# Shaping a nanobody against ribosomal protein uL18

A loop methionine, its side chain flexible and hydrophobic, is the most distinctive residue of the site examined here. It belongs to large ribosomal subunit protein uL18 from Candidatus Berkelbacteria, and the binder is a 120-residue nanobody. All structures and outcomes below are model predictions, and none comes from experiment.

Target, possibly a single domain: MYQVPNRTTKRLARVRRIRAKLQGTAMRPRLSVHRSLTTLSAQLINDELGQTILAADSRGLTGKPVEKATLLGKKLADLAKTAGVAQIVFDRRGYKYHGQISSLATALRANGLEF

Starting nanobody: QVQLVESGGGLVQAGGSLRLSCAASGSTSGIKYMGWYRQAPGKQREVVATSLLTSITQYADSVKGRFTISRDNDKNTVDLQMNNLKPEDTADYYCRADSGGYGRPITSYWGQGTQVTVSS

In silico complex, binder last:
Amino acid sequence: MYQVPNRTTKRLARVRRIRAKLQGTAMRPRLSVHRSLTTLSAQLINDELGQTILAADSRGLTGKPVEKATLLGKKLADLAKTAGVAQIVFDRRGYKYHGQISSLATALRANGLEF
Amino acid sequence: QVQLVESGGGLVQAGGSLRLSCAASGSTSGIKYMGWYRQAPGKQREVVATSLLTSITQYADSVKGRFTISRDNDKNTVDLQMNNLKPEDTADYYCRADSGGYGRPITSYWGQGTQVTVSS
């Protein structure tokens, strides 16, 4: 296993800080979003274990894509509430904060998740 | 503040069993997460099993099917039943509890640890 050579200490500290901000735990899991042509899905992940605590997707929900994203946000927030989760790290995985992604995030906050 | 005290460690033959217990005292009403971690000599501390509330449990792949976490919120305890122990399970075992959320910072509390040694 080789370290990346020639990184400065300042750059390495910044990289570790960014990764730490996205690291999920059981009490503050990482909400990771995945989008396909037909489906929006998300998982709450405990990165200490590399395991999913809970997940949901937009299959079986009705409406336009952004309406489905809003319903998914409520569904995920309700599941998180039952699990005792109040805080998350929102990981949009490089998707722009627009359309389905922003609708999901708005619904998550509207239904009680903090991020 | 919360104090955590682990017990139940010791020396056991491979294939044997131990039950670890962790008792929480102090300001325990806000605890939603409890878990077991372990650290072998020269290695980083790793998560073994977690309990979010009493209903959501997760296990490291290396212990699935052999270890069972259980939690008693009335007694503020979390136990780890360890079956079919292997020499690679030798480590110091630590209890962790997290409290907070809903606008408050999440605070983690750790016990002092209990040693488990599994001999061939």

Numbering is sequential along each chain. Target residues are labelled as such, and all others are the binder's. Initially, CDR1 and CDR3 gather around the methionine, target M27, while CDR2 lies against a strand and the end of a helix. Each candidate is made from, and compared with, the best design so far, called the parent. Its replacements are kept only if it becomes the new parent.

## 1. L52→D + Y59→D + D98→G

In CDR2, L52 packs against target M27 and A83, and the Y59 backbone hydrogen-bonds to target Q51. D98, in CDR3, touches target M27. Together, the replacements sharply reduce predicted binding. No reliable complex emerges. Placing aspartate among nonpolar groups at 52 is a plausible cost, though the effects cannot be separated.

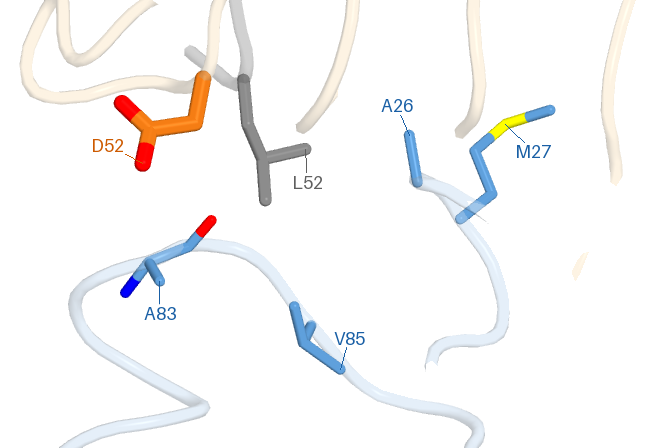
L52→D near target A26, M27, A83 and V85, with the old side chain gray, the new one orange and target residues blue. Here and below, any dashes link polar atoms that lie close in one sampled model; the text counts only contacts that most of the models share.

## 2. T57→E + D98→E

T57, in CDR2, has no lasting target contact, whereas D98 rests against target M27. Predicted affinity improves, and this candidate becomes the parent. E57 stays free, E98 keeps the methionine contact, and L52 loses its own. Glutamate's extra methylene may suit the methionine, but the contacts do not explain the gain.

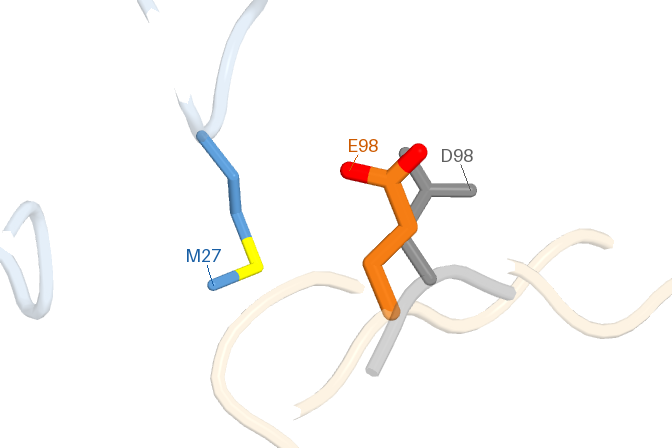
D98→E beside target M27.

## 3. Y33→E + R104→E + T107→P

Y33, in CDR1, covers target A26 and M27. In CDR3, the R104 backbone bonds to target Q87, and T107 has no steady partner. Of the two designs, the parent is by far the better predicted binder. The candidate cannot be placed with confidence, perhaps because a carboxylate is a poor cover for nonpolar side chains.

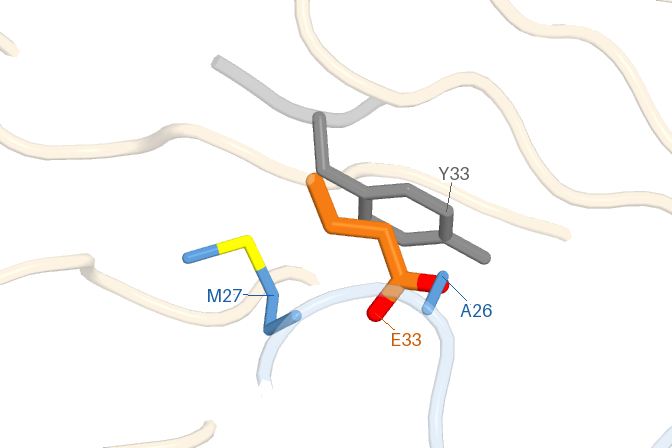
Y33→E beside target A26 and M27.

## 4. Y33→L + I56→P

Leucine replaces the ring lying on target A26 and M27, and proline replaces a CDR2 residue touching target I53 and A83. The effect is to reduce predicted binding. L33 retains both contacts, but P56 only grazes target I53. K32 reaches target G84 and T54 bonds to the backbone of target T82 and A83, while R104 loses its bond to target Q87. This rearrangement may cost more than it returns.

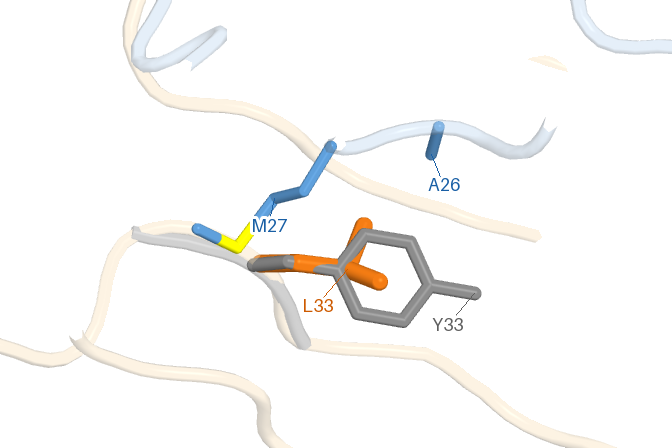
Y33→L near target A26 and M27, with the old binder laid onto the new pose.

## 5. R104→E + T107→P

These CDR3 replacements return with Y33 intact, altering the residue whose backbone bonds to target Q87 and the uninvolved T107. Predicted affinity declines from the parent's. E104 trades that bond for a salt bridge with target R28, and G101 and Y102 gain backbone-mediated bonds to target Q87 and G112 respectively. Added contacts evidently need not help. Since candidate 3 fares much worse and differs only by Y33→E, that replacement appears harmful in itself.

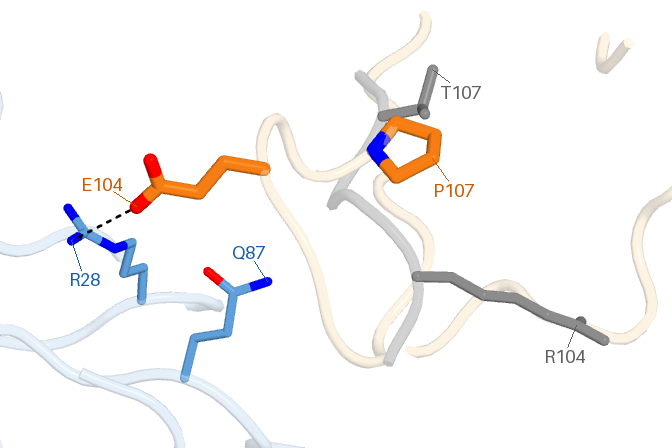
R104→E + T107→P near target R28 and Q87, with the old binder laid onto the new pose.

## 6. Q58→R + Y59→W + I106→V

Q58 packs against target L49 and I53 and hydrogen-bonds to the backbone of target T52, while the Y59 backbone engages target Q51. I106, in CDR3, touches target M27 and Q87. Between parent and candidate, the prediction strongly favors the parent. No dependable binding position is found. Larger residues may crowd the strand, or valine may leave a gap by the methionine.

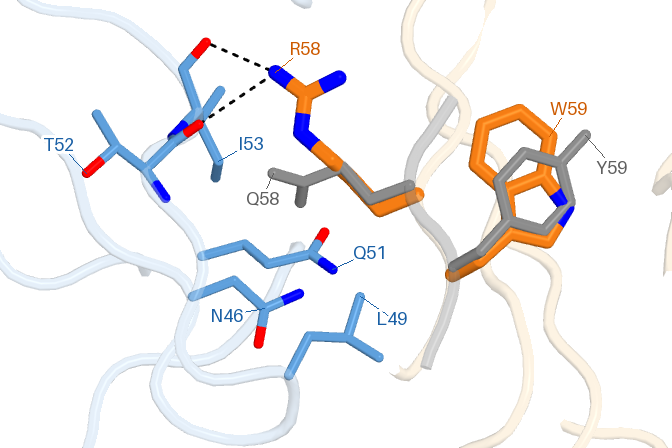
Q58→R + Y59→W near target N46, L49, Q51, T52 and I53.

## 7. L53→F + G103→N

L53, in CDR2, sits against target A83 and G84 at the helix end, and the G103 backbone in CDR3 bonds to target E114. The pair weakens predicted binding. Both new residues keep the old contacts, which leaves the decline unexplained. A rigid ring may fit less well, or the loop may need glycine's flexibility.

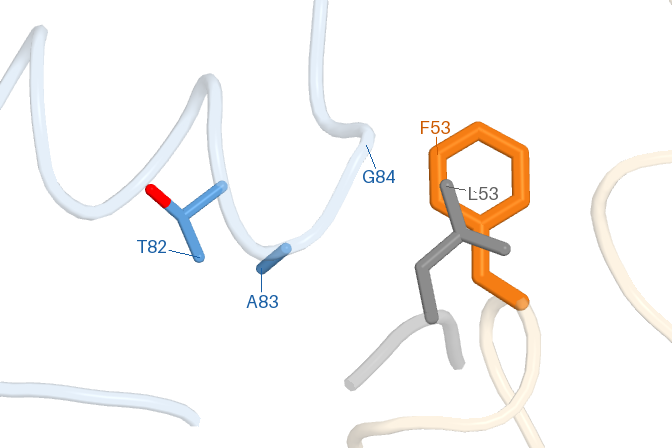
L53→F beside target T82, A83 and G84.

## 8. L52→Y + R96→W + G103→S

L52 lightly touches target A26, M27, I53, A83 and V85. At the base of CDR3, R96 forms a salt bridge with target E48, and G103 bonds to target E114. Predicted affinity falls far below the parent's. The model finds no trustworthy arrangement. Tryptophan cannot replace the charge pair and tyrosine may overfill the space at 52, so either could be responsible.

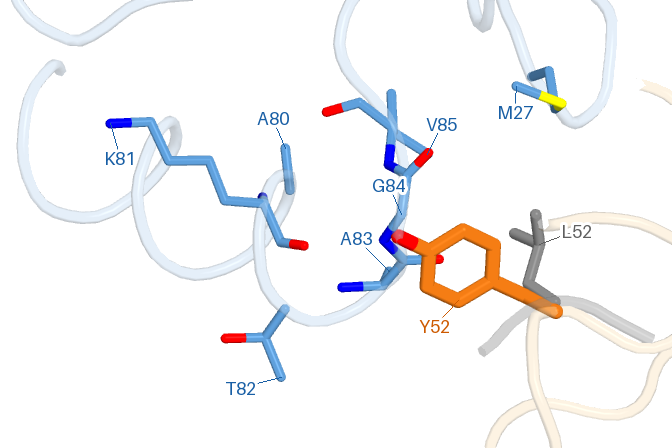
L52→Y near target M27 and A80 through V85, with the variant laid onto the earlier design's pose.

## 9. Y33→L + T54→A

Leucine again replaces the ring over target A26 and M27, while alanine replaces a CDR2 threonine with no steady partner. Neither design is clearly the better predicted binder, so the parent stays. L33 preserves both contacts and A54 makes none. Framework Y37 gains packing with target E48, and Q58 bonds to target N46. Position 33 seems to need nonpolar surface more than an aromatic ring.

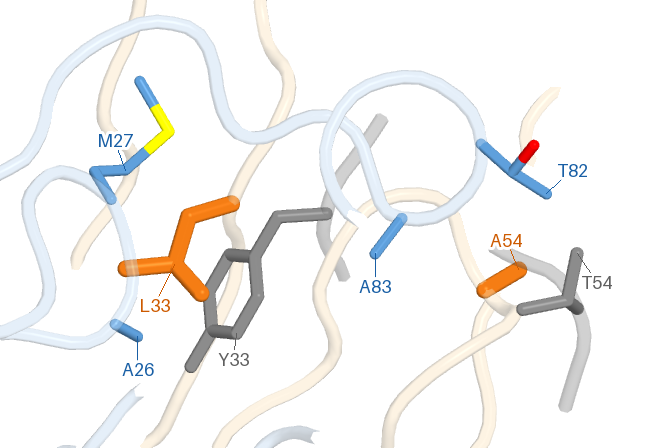
Y33→L + T54→A near target A26, M27, T82 and A83.

## 10. I56→Y + Y102→M

I56 spans target I53 and A83. Y102, in CDR3, packs against target A86, and its backbone bonds to target E114. These replacements greatly reduce predicted binding. Y56 touches only target I53, and M102 keeps only target A86. Tyrosine may be too bulky between strand and helix, although neither replacement is tested alone.

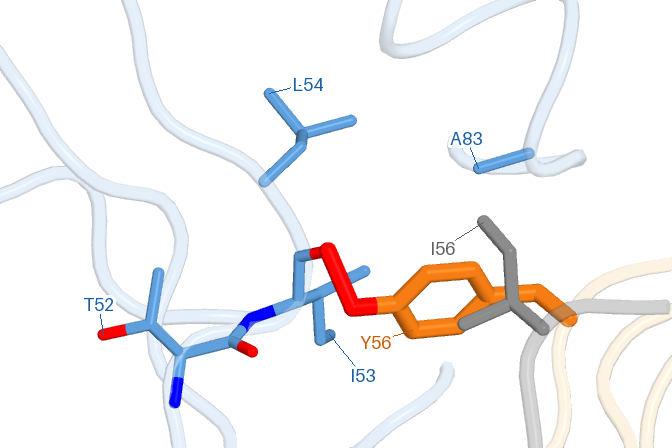
I56→Y near target T52, I53, L54 and A83.

## 11. T54→A + Y102→I

Alanine again replaces the unengaged T54, and isoleucine replaces the tyrosine contacting target A86 and E114. Predicted affinity rises, making this candidate the parent. A54 now packs against target T82, while I102 merely brushes target A86, G112 and E114. A smaller residue may let CDR2 settle against the helix, but T54→A brings no net gain in candidate 9, so the credit stays with the pair.

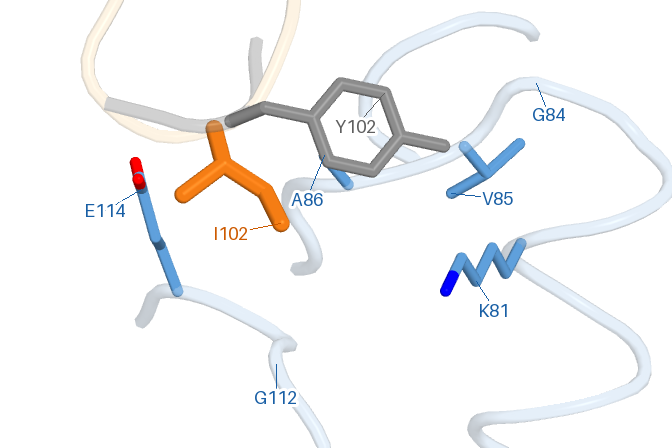
Y102→I near target K81, A86, G112 and E114.

## 12. S55→V + R104→I + T107→R

Neither S55, in CDR2, nor T107 holds a target contact, and R104 bonds through its backbone to target Q87. Of the two designs, the parent is expected to bind better. I104 keeps the bond and R107 stays free. V55 meets target A83 and I56 gains target L54, but A54 leaves target T82, and the parent's backbone-to-backbone bond between L53 and target A83 disappears. A loosened grip on the helix may explain the decline.

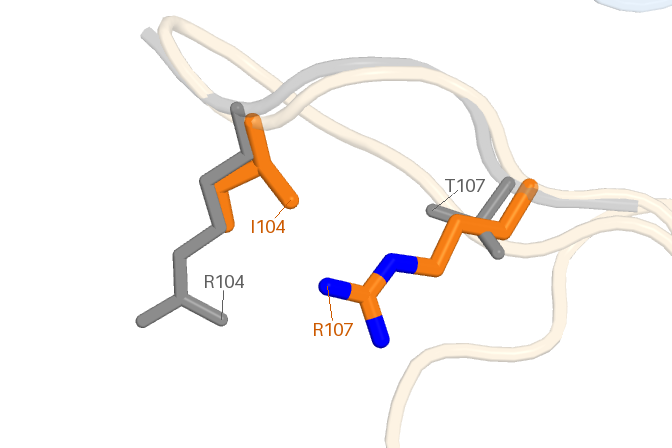
R104→I + T107→R, with no target residue close enough to be drawn.

## 13. G30→N + S55→V + I56→P

G30, in CDR1, and S55 lack steady contacts, while I56 packs against target I53 and A83. The combination strengthens predicted binding and becomes the parent. N30 and P56 make no lasting contact, but V55 takes over target I53, and I102 packs against target K81 and A86. L53 releases target G84, and Q58 releases target L49 and I53. V55 and P56 each appear earlier in poorer candidates, so they may work together, proline shaping the loop while valine supplies the packing.

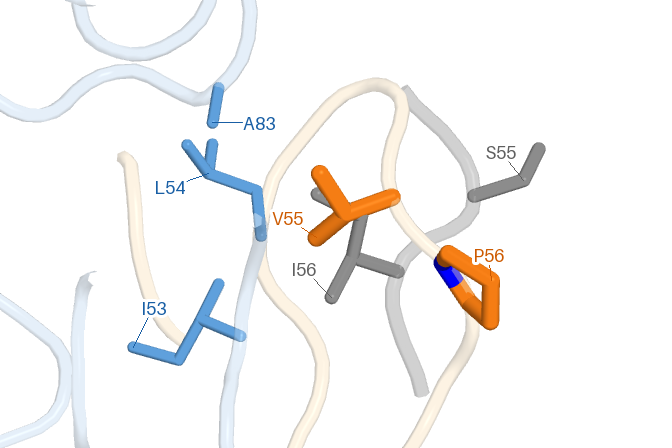
S55→V + I56→P near target I53, L54 and A83, with the old binder laid onto the new pose.

## 14. L52→I + L53→S

L52 now packs against target A26, I53 and V85, and L53 both packs against target A83 and shares a backbone bond with it. Predicted affinity drops steeply. Both new residues barely reach the target, the backbone bond is lost, and I102 leaves target G112. Isoleucine branches closer to the backbone and serine is small and polar, so this patch probably depends on leucine's shape as well as its hydrophobicity.

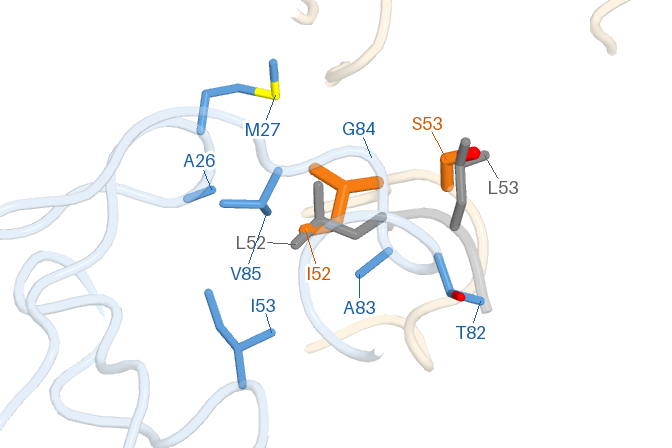
L52→I + L53→S near target A26, I53, T82, A83 and V85.

## 15. Y33→F + L52→E

Y33, over target A26 and M27, loses its hydroxyl, and L52, against target A26, I53 and V85, becomes acidic. The parent is much the stronger predicted binder of the two. No convincing complex forms in the model. Since position 33 appears to tolerate leucine, burying a charge at 52 is the likelier cause.

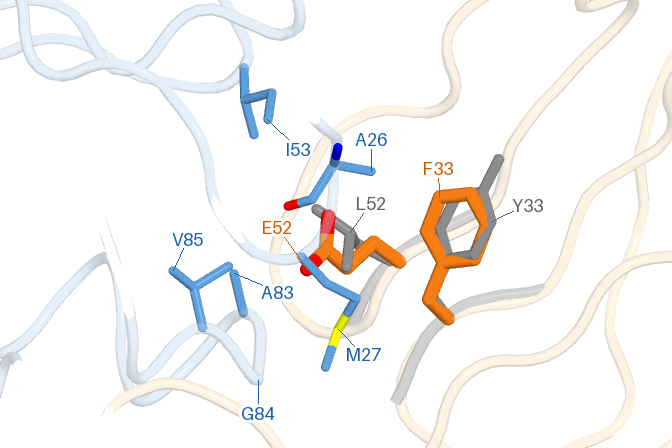
Y33→F + L52→E near target A26, M27, I53 and V85, with the variant laid onto the earlier design's pose.

## 16. Q58→E + E98→Q

An amide and an acid trade places: Q58 bonds to the backbone of target T52, and E98 touches target M27. The exchange severely reduces predicted binding. The candidate's position is left uncertain. Glutamate cannot donate a hydrogen bond as glutamine can, which may matter at the strand, although the lost charge at 98 could also contribute.

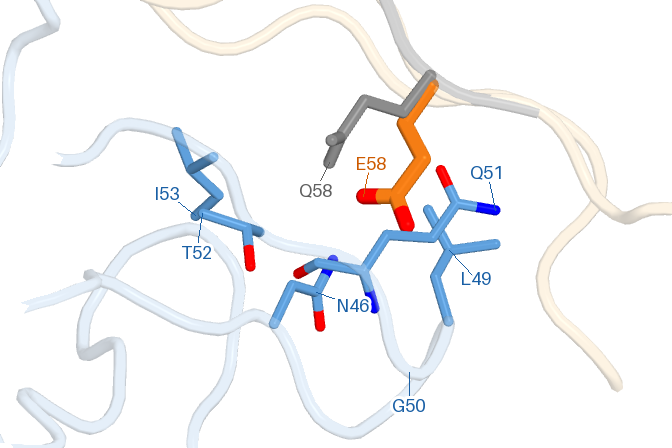
Q58→E near target N46, Q51, T52 and I53, with the variant laid onto the earlier design's pose.

## 17. V55→F + S99→W

V55 packs against target I53, and S99, in CDR3, skims target M27. Predicted affinity shows a large decline. F55 reaches target I53, L54 and A83, while W99 finds no partner. L52 shifts from target I53 toward target M27 and A83, and A54 gains target A83, but K32 leaves target G84 and L53 loses its backbone bond. The ring may wedge CDR2 out of position.

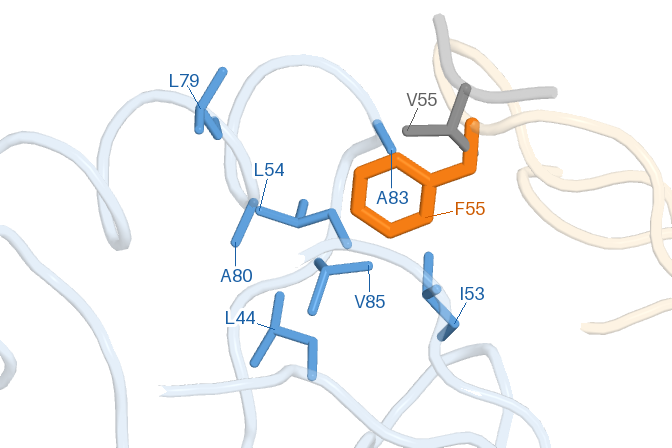
V55→F near target L44, I53, L54, L79 and A83.

## What the target favors

The best design is candidate 13, carrying G30→N + T54→A + S55→V + I56→P + T57→E + D98→E + Y102→I. Its interface is modelled with confidence, and it is predicted to bind far better than the starting nanobody.

Final sequence: QVQLVESGGGLVQAGGSLRLSCAASGSTSNIKYMGWYRQAPGKQREVVATSLLAVPEQYADSVKGRFTISRDNDKNTVDLQMNNLKPEDTADYYCRAESGGIGRPITSYWGQGTQVTVSS

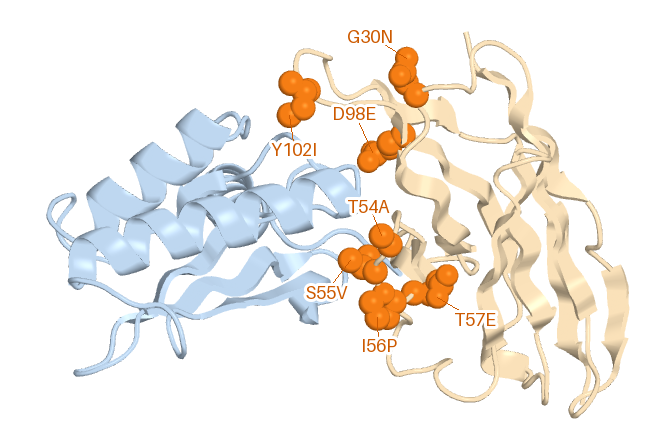
The final complex, with the target pale blue, the binder pale orange and side chains that differ from the start shown as orange spheres.

The predictions favor enclosing target M27 with nonpolar surface, supplied by Y33, I106 and the carbon chains of K32 and E98. Between the target's strand and helix, they favor closely fitted aliphatic residues: leucines at 52 and 53, alanine at 54, and valine at 55 beside proline. I102 adds packing against target K81, A86 and G112.

Polar contacts complete the modelled interface. R96 and Y37 engage target E48, Q58 bonds to the backbone of target T52, and the backbones of L53, Y59 and R104 meet target A83, Q51 and Q87 respectively.

Although most replacements are tested only in combination, the predictions argue against acids at 33 and 52, added aromatic bulk in CDR2, and charged substitutes for Q58. They favor preserving the fit of CDR2 against the helix end over simply adding contacts.